# Recognition of profilin-2 by a helical minibinder

The target is profilin-2, a small protein that binds actin and proline-rich sequences.

Target sequence: MAGWQSYVDNLMCDGCCQEAAIVGYCDAKYVWAATAGGVFQSITPVEIDMIVGKDREGFFTNGLTLGAKKCSVIRDSLYVDGDCTMDIRTKSQGGEPTYNVAVGRAGRVLVFVMGKEGVHGGGLNKKAYSMAKYLRDSGF

Starting design, 79 residues: SELPDAEAERRYRRMLRFLNSREGRRRIREYMERGMSAKEILAIFRREFGMENATSPKAQMHLNLLLGQIEVIMREEAQ

All structures and binding effects described here are computed, not measured. Target residues are always identified as such; all others belong to the binder.

The starting design rests mainly on its fourth helix. Leu65 lies among the target's aromatic Trp4, Tyr7, Tyr134 and Phe140, while the backbones of Met61 and Gly68 hydrogen-bond to target Tyr7 and Trp4, respectively. Further along, Val72, Arg75 and Glu76 meet the target's stretch from Ala28 to Trp32. Helix 1 holds the target's C-terminal end through Tyr12, Arg13 and Leu16, and helix 3 touches target Met1. Each round mutates the reference, the best design so far, and is judged against it.

Round 1. The R75L variant is predicted to reduce binding sharply. Arg75, in helix 4, lies against target Tyr30 and hydrogen-bonds to the backbone of target Val31. Leucine cannot make that bond and only grazes the ring, and Glu76 loses contact with target Ala28. This strand appears to suit a long side chain with a polar tip, and arginine stays.

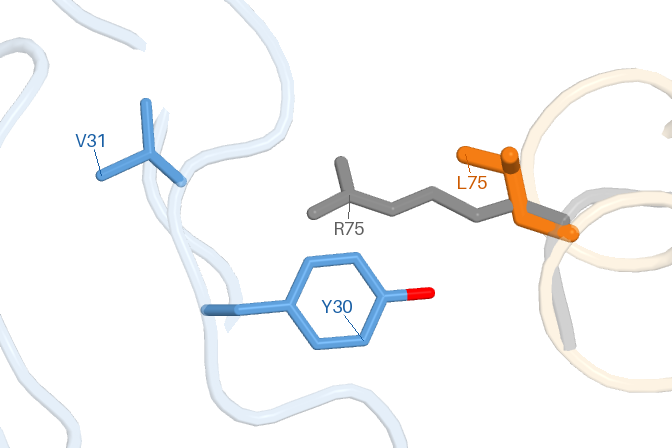
R75L beside target Tyr30 and Val31, with the old side chain gray, the new one orange and target residues blue. Each close-up shows one of several predicted models, with close polar atoms joined by dashes; the description keeps to bonds found in a majority of the models.

Round 2. The change is H62R, and the computed verdict is stabilizing for binding. His62, in helix 4, only brushes target Tyr134 and Ser138, and arginine finds no lasting partner. A hydrogen bond appears elsewhere, between Asn20 and target Arg108, but the local contacts do not explain the gain. The variant becomes the reference.

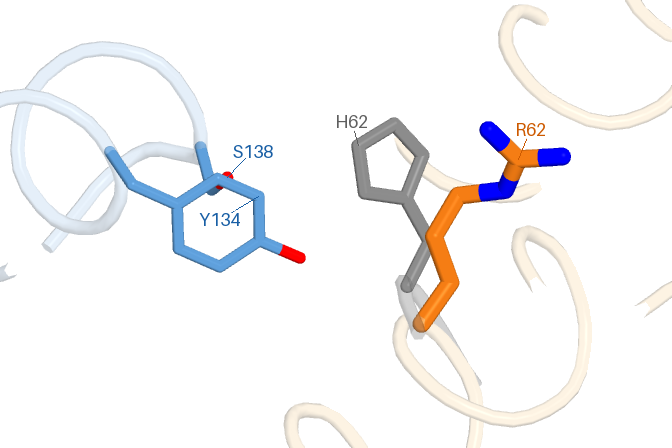
H62R with target Tyr134 and Ser138.

Round 3. According to the structural model, P57Q leaves binding essentially unaffected. Neither proline nor glutamine engages the target from this early position in helix 4, which probably accounts for the indifference. The mutation is not adopted.

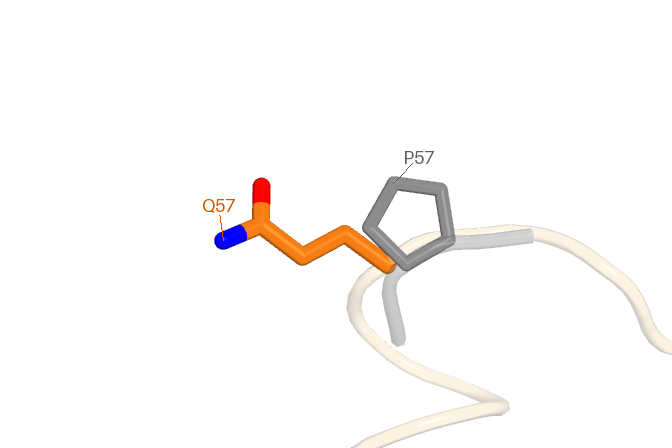
P57Q, with no target residue near enough to be drawn.

Round 4. The predicted interface of Y12T is far worse than that of the reference. Tyr12 reaches from helix 1 to hydrogen-bond with the backbone of target Ser138. Threonine also has a hydroxyl but seems too short to span the gap. Leu16 parts from target Gly139, and Asn20 loses its bond to target Arg108. Tyrosine is retained.

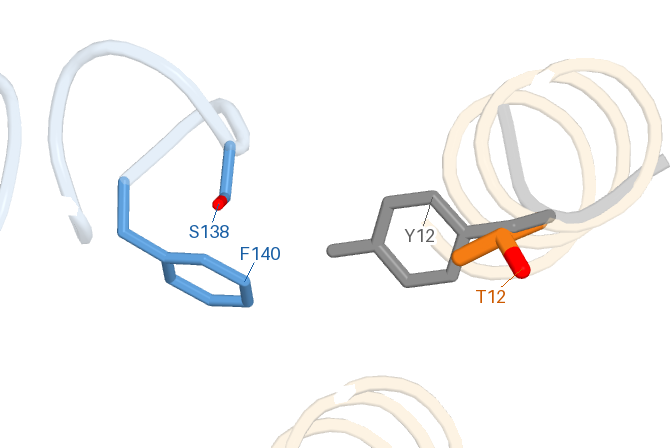
Y12T with target Ser138 and Phe140.

Round 5. Q60L is expected to leave binding much as it is. Gln60, in helix 4, only skims target Met1, and leucine makes no persistent contact, so its hydrophobic surface apparently goes unused. Arg62 now engages target Ser138 and Asn64 meets target Met1, without net benefit. The reference stands.

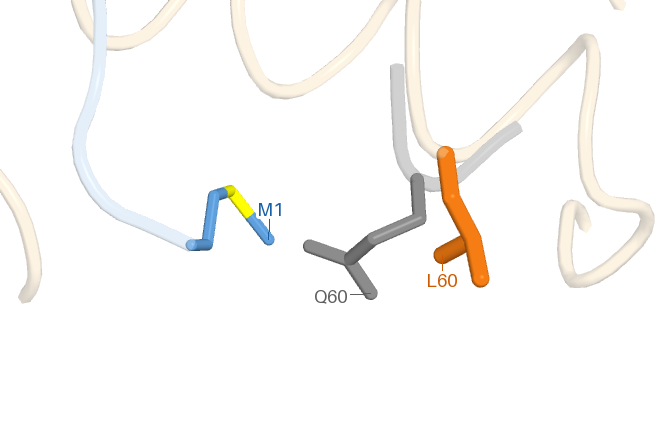
Q60L with target Met1.

Round 6. Relative to the reference, the M61H variant reduces predicted binding. The backbone hydrogen bond from helix 4 to target Tyr7 survives, but packing against target Tyr134 is lost, and a new contact between Arg13 and target Ser138 does not compensate. Flexible, nonpolar methionine probably fits this aromatic surface better than a rigid, polar ring does, and it stays.

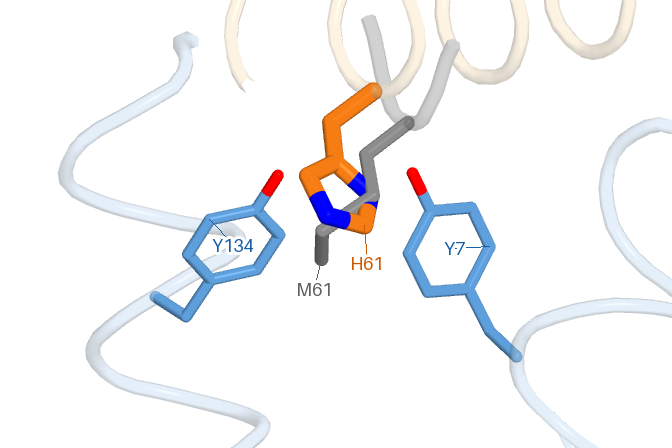
M61H with target Tyr7 and Tyr134.

Round 7. For Y12N, the computed verdict is strongly destabilizing for binding. Asparagine loses the bond to the backbone of target Ser138, and Asn20 again releases target Arg108. New contacts between Glu71 and the target's first three residues do not repair the loss. Two short polar replacements now suggest that reach matters here, and Tyr12 is kept.

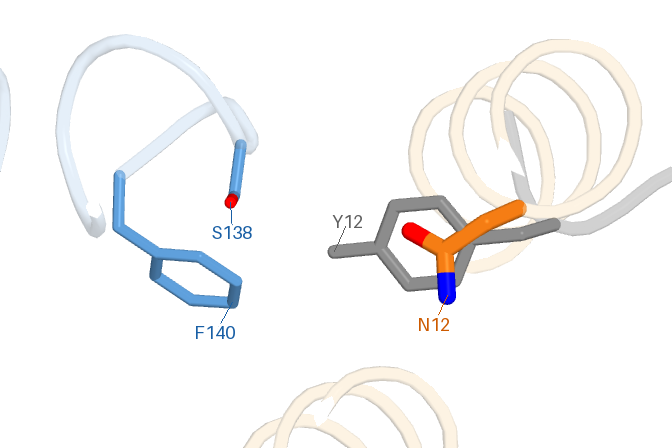
Y12N with target Ser138 and Phe140.

Round 8. According to the model, G68A with V72I greatly decreases binding. In the reference, these helix 4 positions supply a backbone hydrogen bond to target Trp4 and packing against target Trp32, respectively. The variant cannot be placed reliably, so its contacts are unknown. Each mutation adds one carbon, which may crowd a close fit, but neither can be blamed alone. Both are dropped.

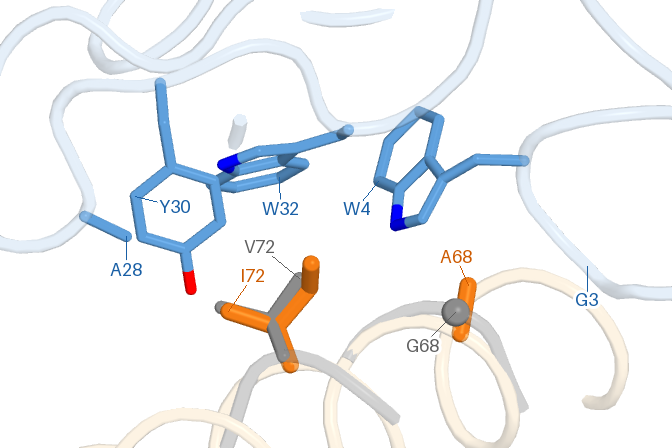
G68A and V72I with target Gly3, Trp4, Ala28, Tyr30 and Trp32.

Round 9. The modelled interface of V72W is far poorer than that of the reference. Valine sits against target Trp32, whereas the tryptophan variant has no dependable docked arrangement. An indole is plausibly too large for the space that valine fills, so Val72 remains.

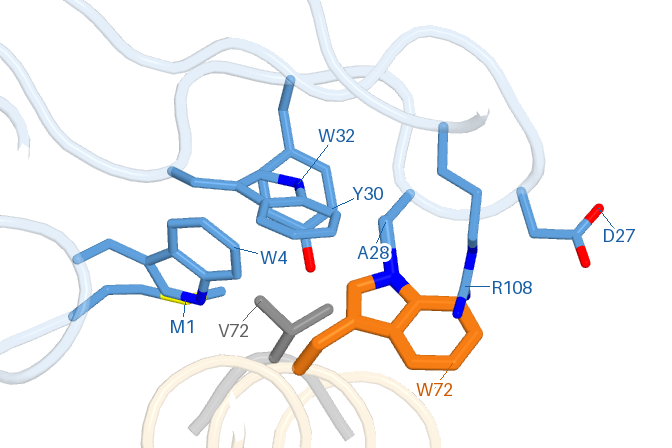
V72W with target residues including Trp4, Tyr30, Trp32 and Arg108.

Round 10. Together, R13F and L65Q are predicted to weaken binding severely. The first removes the helix 1 side chain that hydrogen-bonds to the backbone of target Asp137. The second puts a polar amide where helix 4 meets the target's aromatic cluster. Either could be responsible, and the complex is too uncertain to interpret. Neither is carried forward.

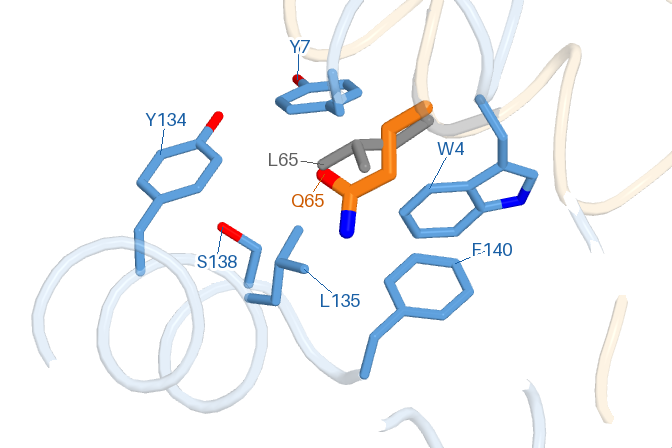
L65Q, with the variant laid onto the earlier design's pose, among target Trp4, Tyr7, Tyr134 and Phe140.

Round 11. The L65N variant greatly reduces predicted binding. Leucine touches four aromatic rings of the target, and asparagine holds none. The binder shifts, losing the hydrogen bonds from Met61 to target Tyr7 and from Asn20 to target Arg108, along with Leu67's contact with target Gly3. The cost of burying an amide in a nonpolar site is a likely cause. The reference is unchanged.

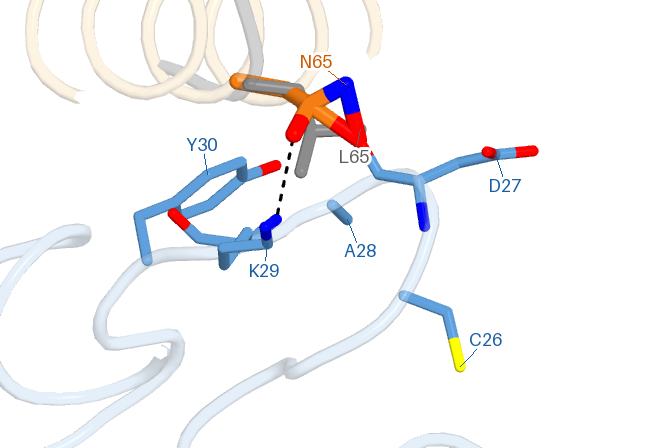
L65N, with the old binder laid onto the new pose, near target Cys26 through Tyr30.

Round 12. The mutation is L65A, and the predicted verdict is stabilizing for binding. Alanine keeps contact with target Trp4 and Tyr7 while giving up target Tyr134 and Phe140. Its neighbor Asn64 gains a hydrogen bond to the backbone of target Gly3 and a contact with target Ser6. A smaller side chain that is still nonpolar may let the helix seat more comfortably. This variant becomes the reference.

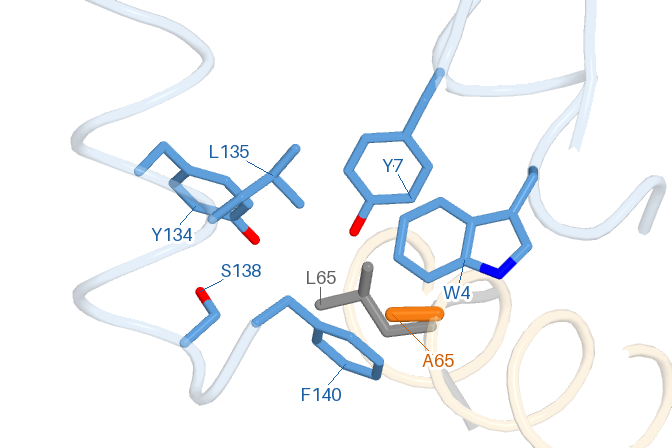
L65A among target Trp4, Tyr7, Tyr134 and Phe140.

Round 13. In the structural model, Q69S decreases binding by a wide margin. Gln69, in helix 4, rests on target Phe140, while serine scarcely reaches that ring or target Trp4. Lys39 also loses a hydrogen bond to the backbone of target Met1, and Glu76 leaves target Ala28. Serine is probably too short to cover this surface, and glutamine stays.

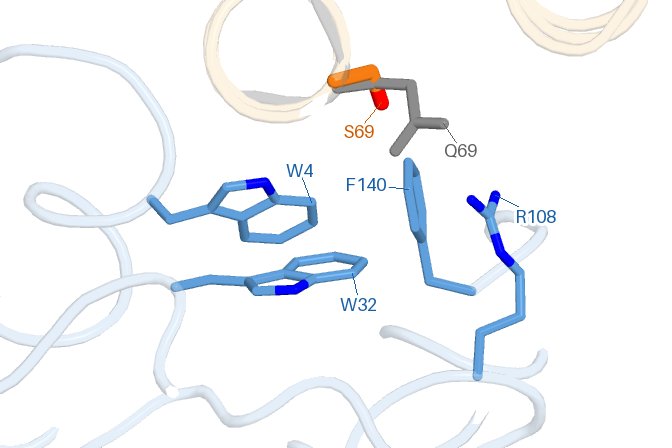
Q69S with target Trp4, Trp32, Arg108 and Phe140.

Round 14. With A65K, the computed interface is far worse than the reference's. Alanine nestles against target Trp4 and Tyr7, but no trustworthy placement emerges for the lysine variant. A long, charged side chain presumably brings both crowding and a desolvation cost to the aromatic cluster. Ala65 is retained.

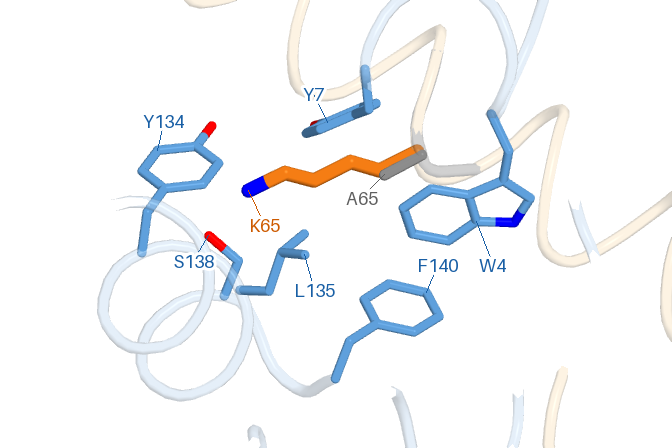
A65K, with the variant laid onto the earlier design's pose, among target Trp4, Tyr7, Tyr134 and Phe140.

Round 15. Together, L42F and P57Q are predicted to strengthen binding. Position 42, in helix 3, touches target Met1 before and after, and an aromatic face may suit the methionine better. Position 57 still has no partner, and P57Q alone was neutral on an earlier reference, so L42F is the likelier contributor. Arg62 also gains a hydrogen bond to target Tyr134 and contact with target Ser138. Both mutations enter the reference.

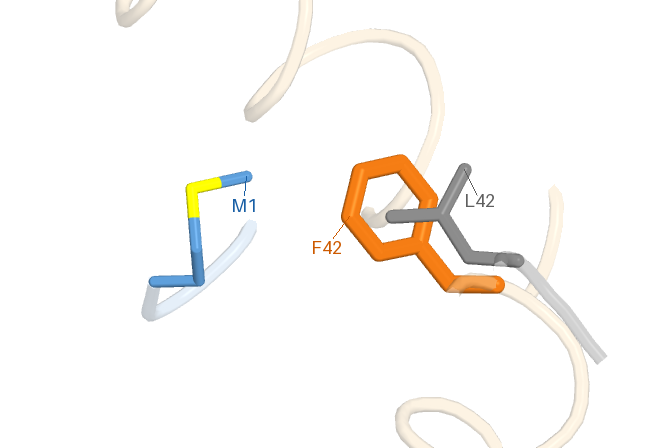
L42F with target Met1.

Round 16. The variant carrying Q69L and R75L is expected to reduce binding. The leucines maintain packing against target Phe140 and Tyr30, but the bond to the backbone of target Val31 disappears. Lys39 and Phe42 release target Met1, and Leu16 leaves target Gly139. Asn20 bonds to target Arg108, although the like-charged Arg25 now lies close to that residue too. Round 1 makes R75L a suspect, while the effect of Q69L alone is unknown. Neither is kept.

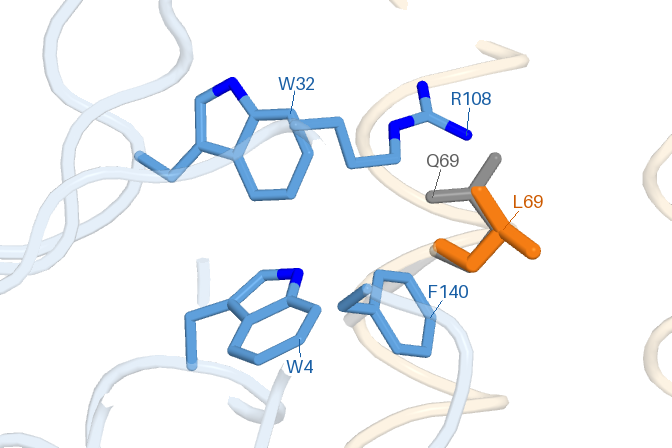
Q69L with target Trp4, Trp32, Arg108 and Phe140.

Round 17. For N64V, the modelled verdict is destabilizing for binding. Asn64, in helix 4, hydrogen-bonds to target Ser6 and to the backbone of target Ala2 and Gly3. Valine offers only packing, against target Met1, Gly3 and Tyr7. Glu71 gains a bond to target Gly3, but Lys39 and Leu63 lose target Met1, and Ala65 loses target Trp4. A branched side chain may fit poorly here while leaving the lost bonds insufficiently replaced. Asparagine stays.

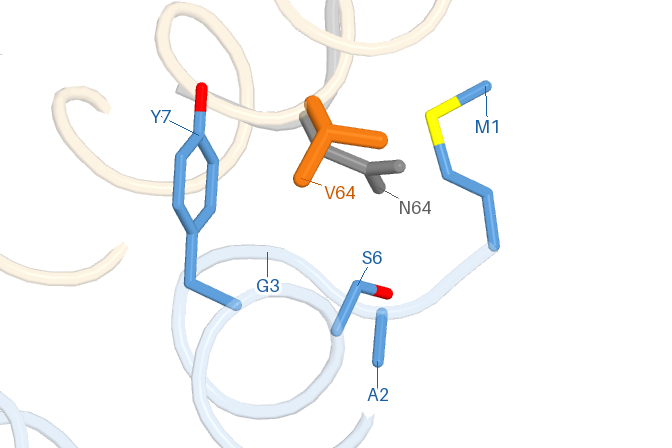
N64V with target Met1, Ala2, Gly3, Ser6 and Tyr7.

Round 18. According to the model, K39E with N64A leaves binding about the same. Glutamate in helix 3 forfeits lysine's bond to the backbone of target Met1, alanine trades the Asn64 network for contact with target Tyr7, and Ala65 loses target Trp4. In return, Glu71 bonds to the backbone of target Gly3 and Trp4, and Met61 meets target Asn10. These gains may offset the losses, though the two mutations cannot be separated. The reference stands.

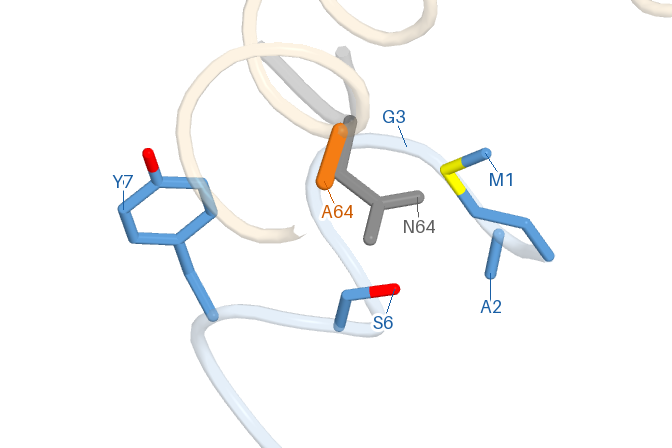
N64A with target Met1, Ala2, Gly3, Ser6 and Tyr7.

The best design is that of round 15. It carries L42F, P57Q, H62R and L65A, has a confidently modelled interface, and is predicted to bind far better than the starting design.

Final sequence: SELPDAEAERRYRRMLRFLNSREGRRRIREYMERGMSAKEIFAIFRREFGMENATSQKAQMRLNALLGQIEVIMREEAQ

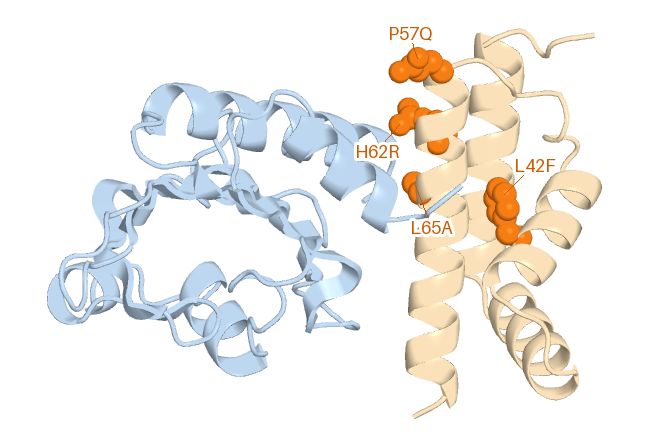
The final complex, with the target pale blue, the binder pale orange and the side chains that differ from the start as orange spheres.

The predictions favor a binder whose fourth helix lies close against the target's aromatic residues. Position 65 does best with small, nonpolar alanine, tolerates leucine, and fares badly with asparagine or lysine. Around it, the favored residues are flexible Met61 against target Tyr134, a side chain with the reach of Gln69 over target Phe140, and compact Val72 against target Trp32. Tryptophan at 72 is best avoided, as is enlarging Gly68 and Val72 together.

At the margins, the predictions favor long side chains that hydrogen-bond to the target's backbone, notably Tyr12 and Arg75, over shorter replacements. Arginine is preferred to histidine at 62, and phenylalanine probably helps at 42, beside target Met1. Asn64 suits the target's N-terminal segment better than valine does, although alanine is tolerated in company with K39E. Positions 57 and 60 appear to ask little of their side chains.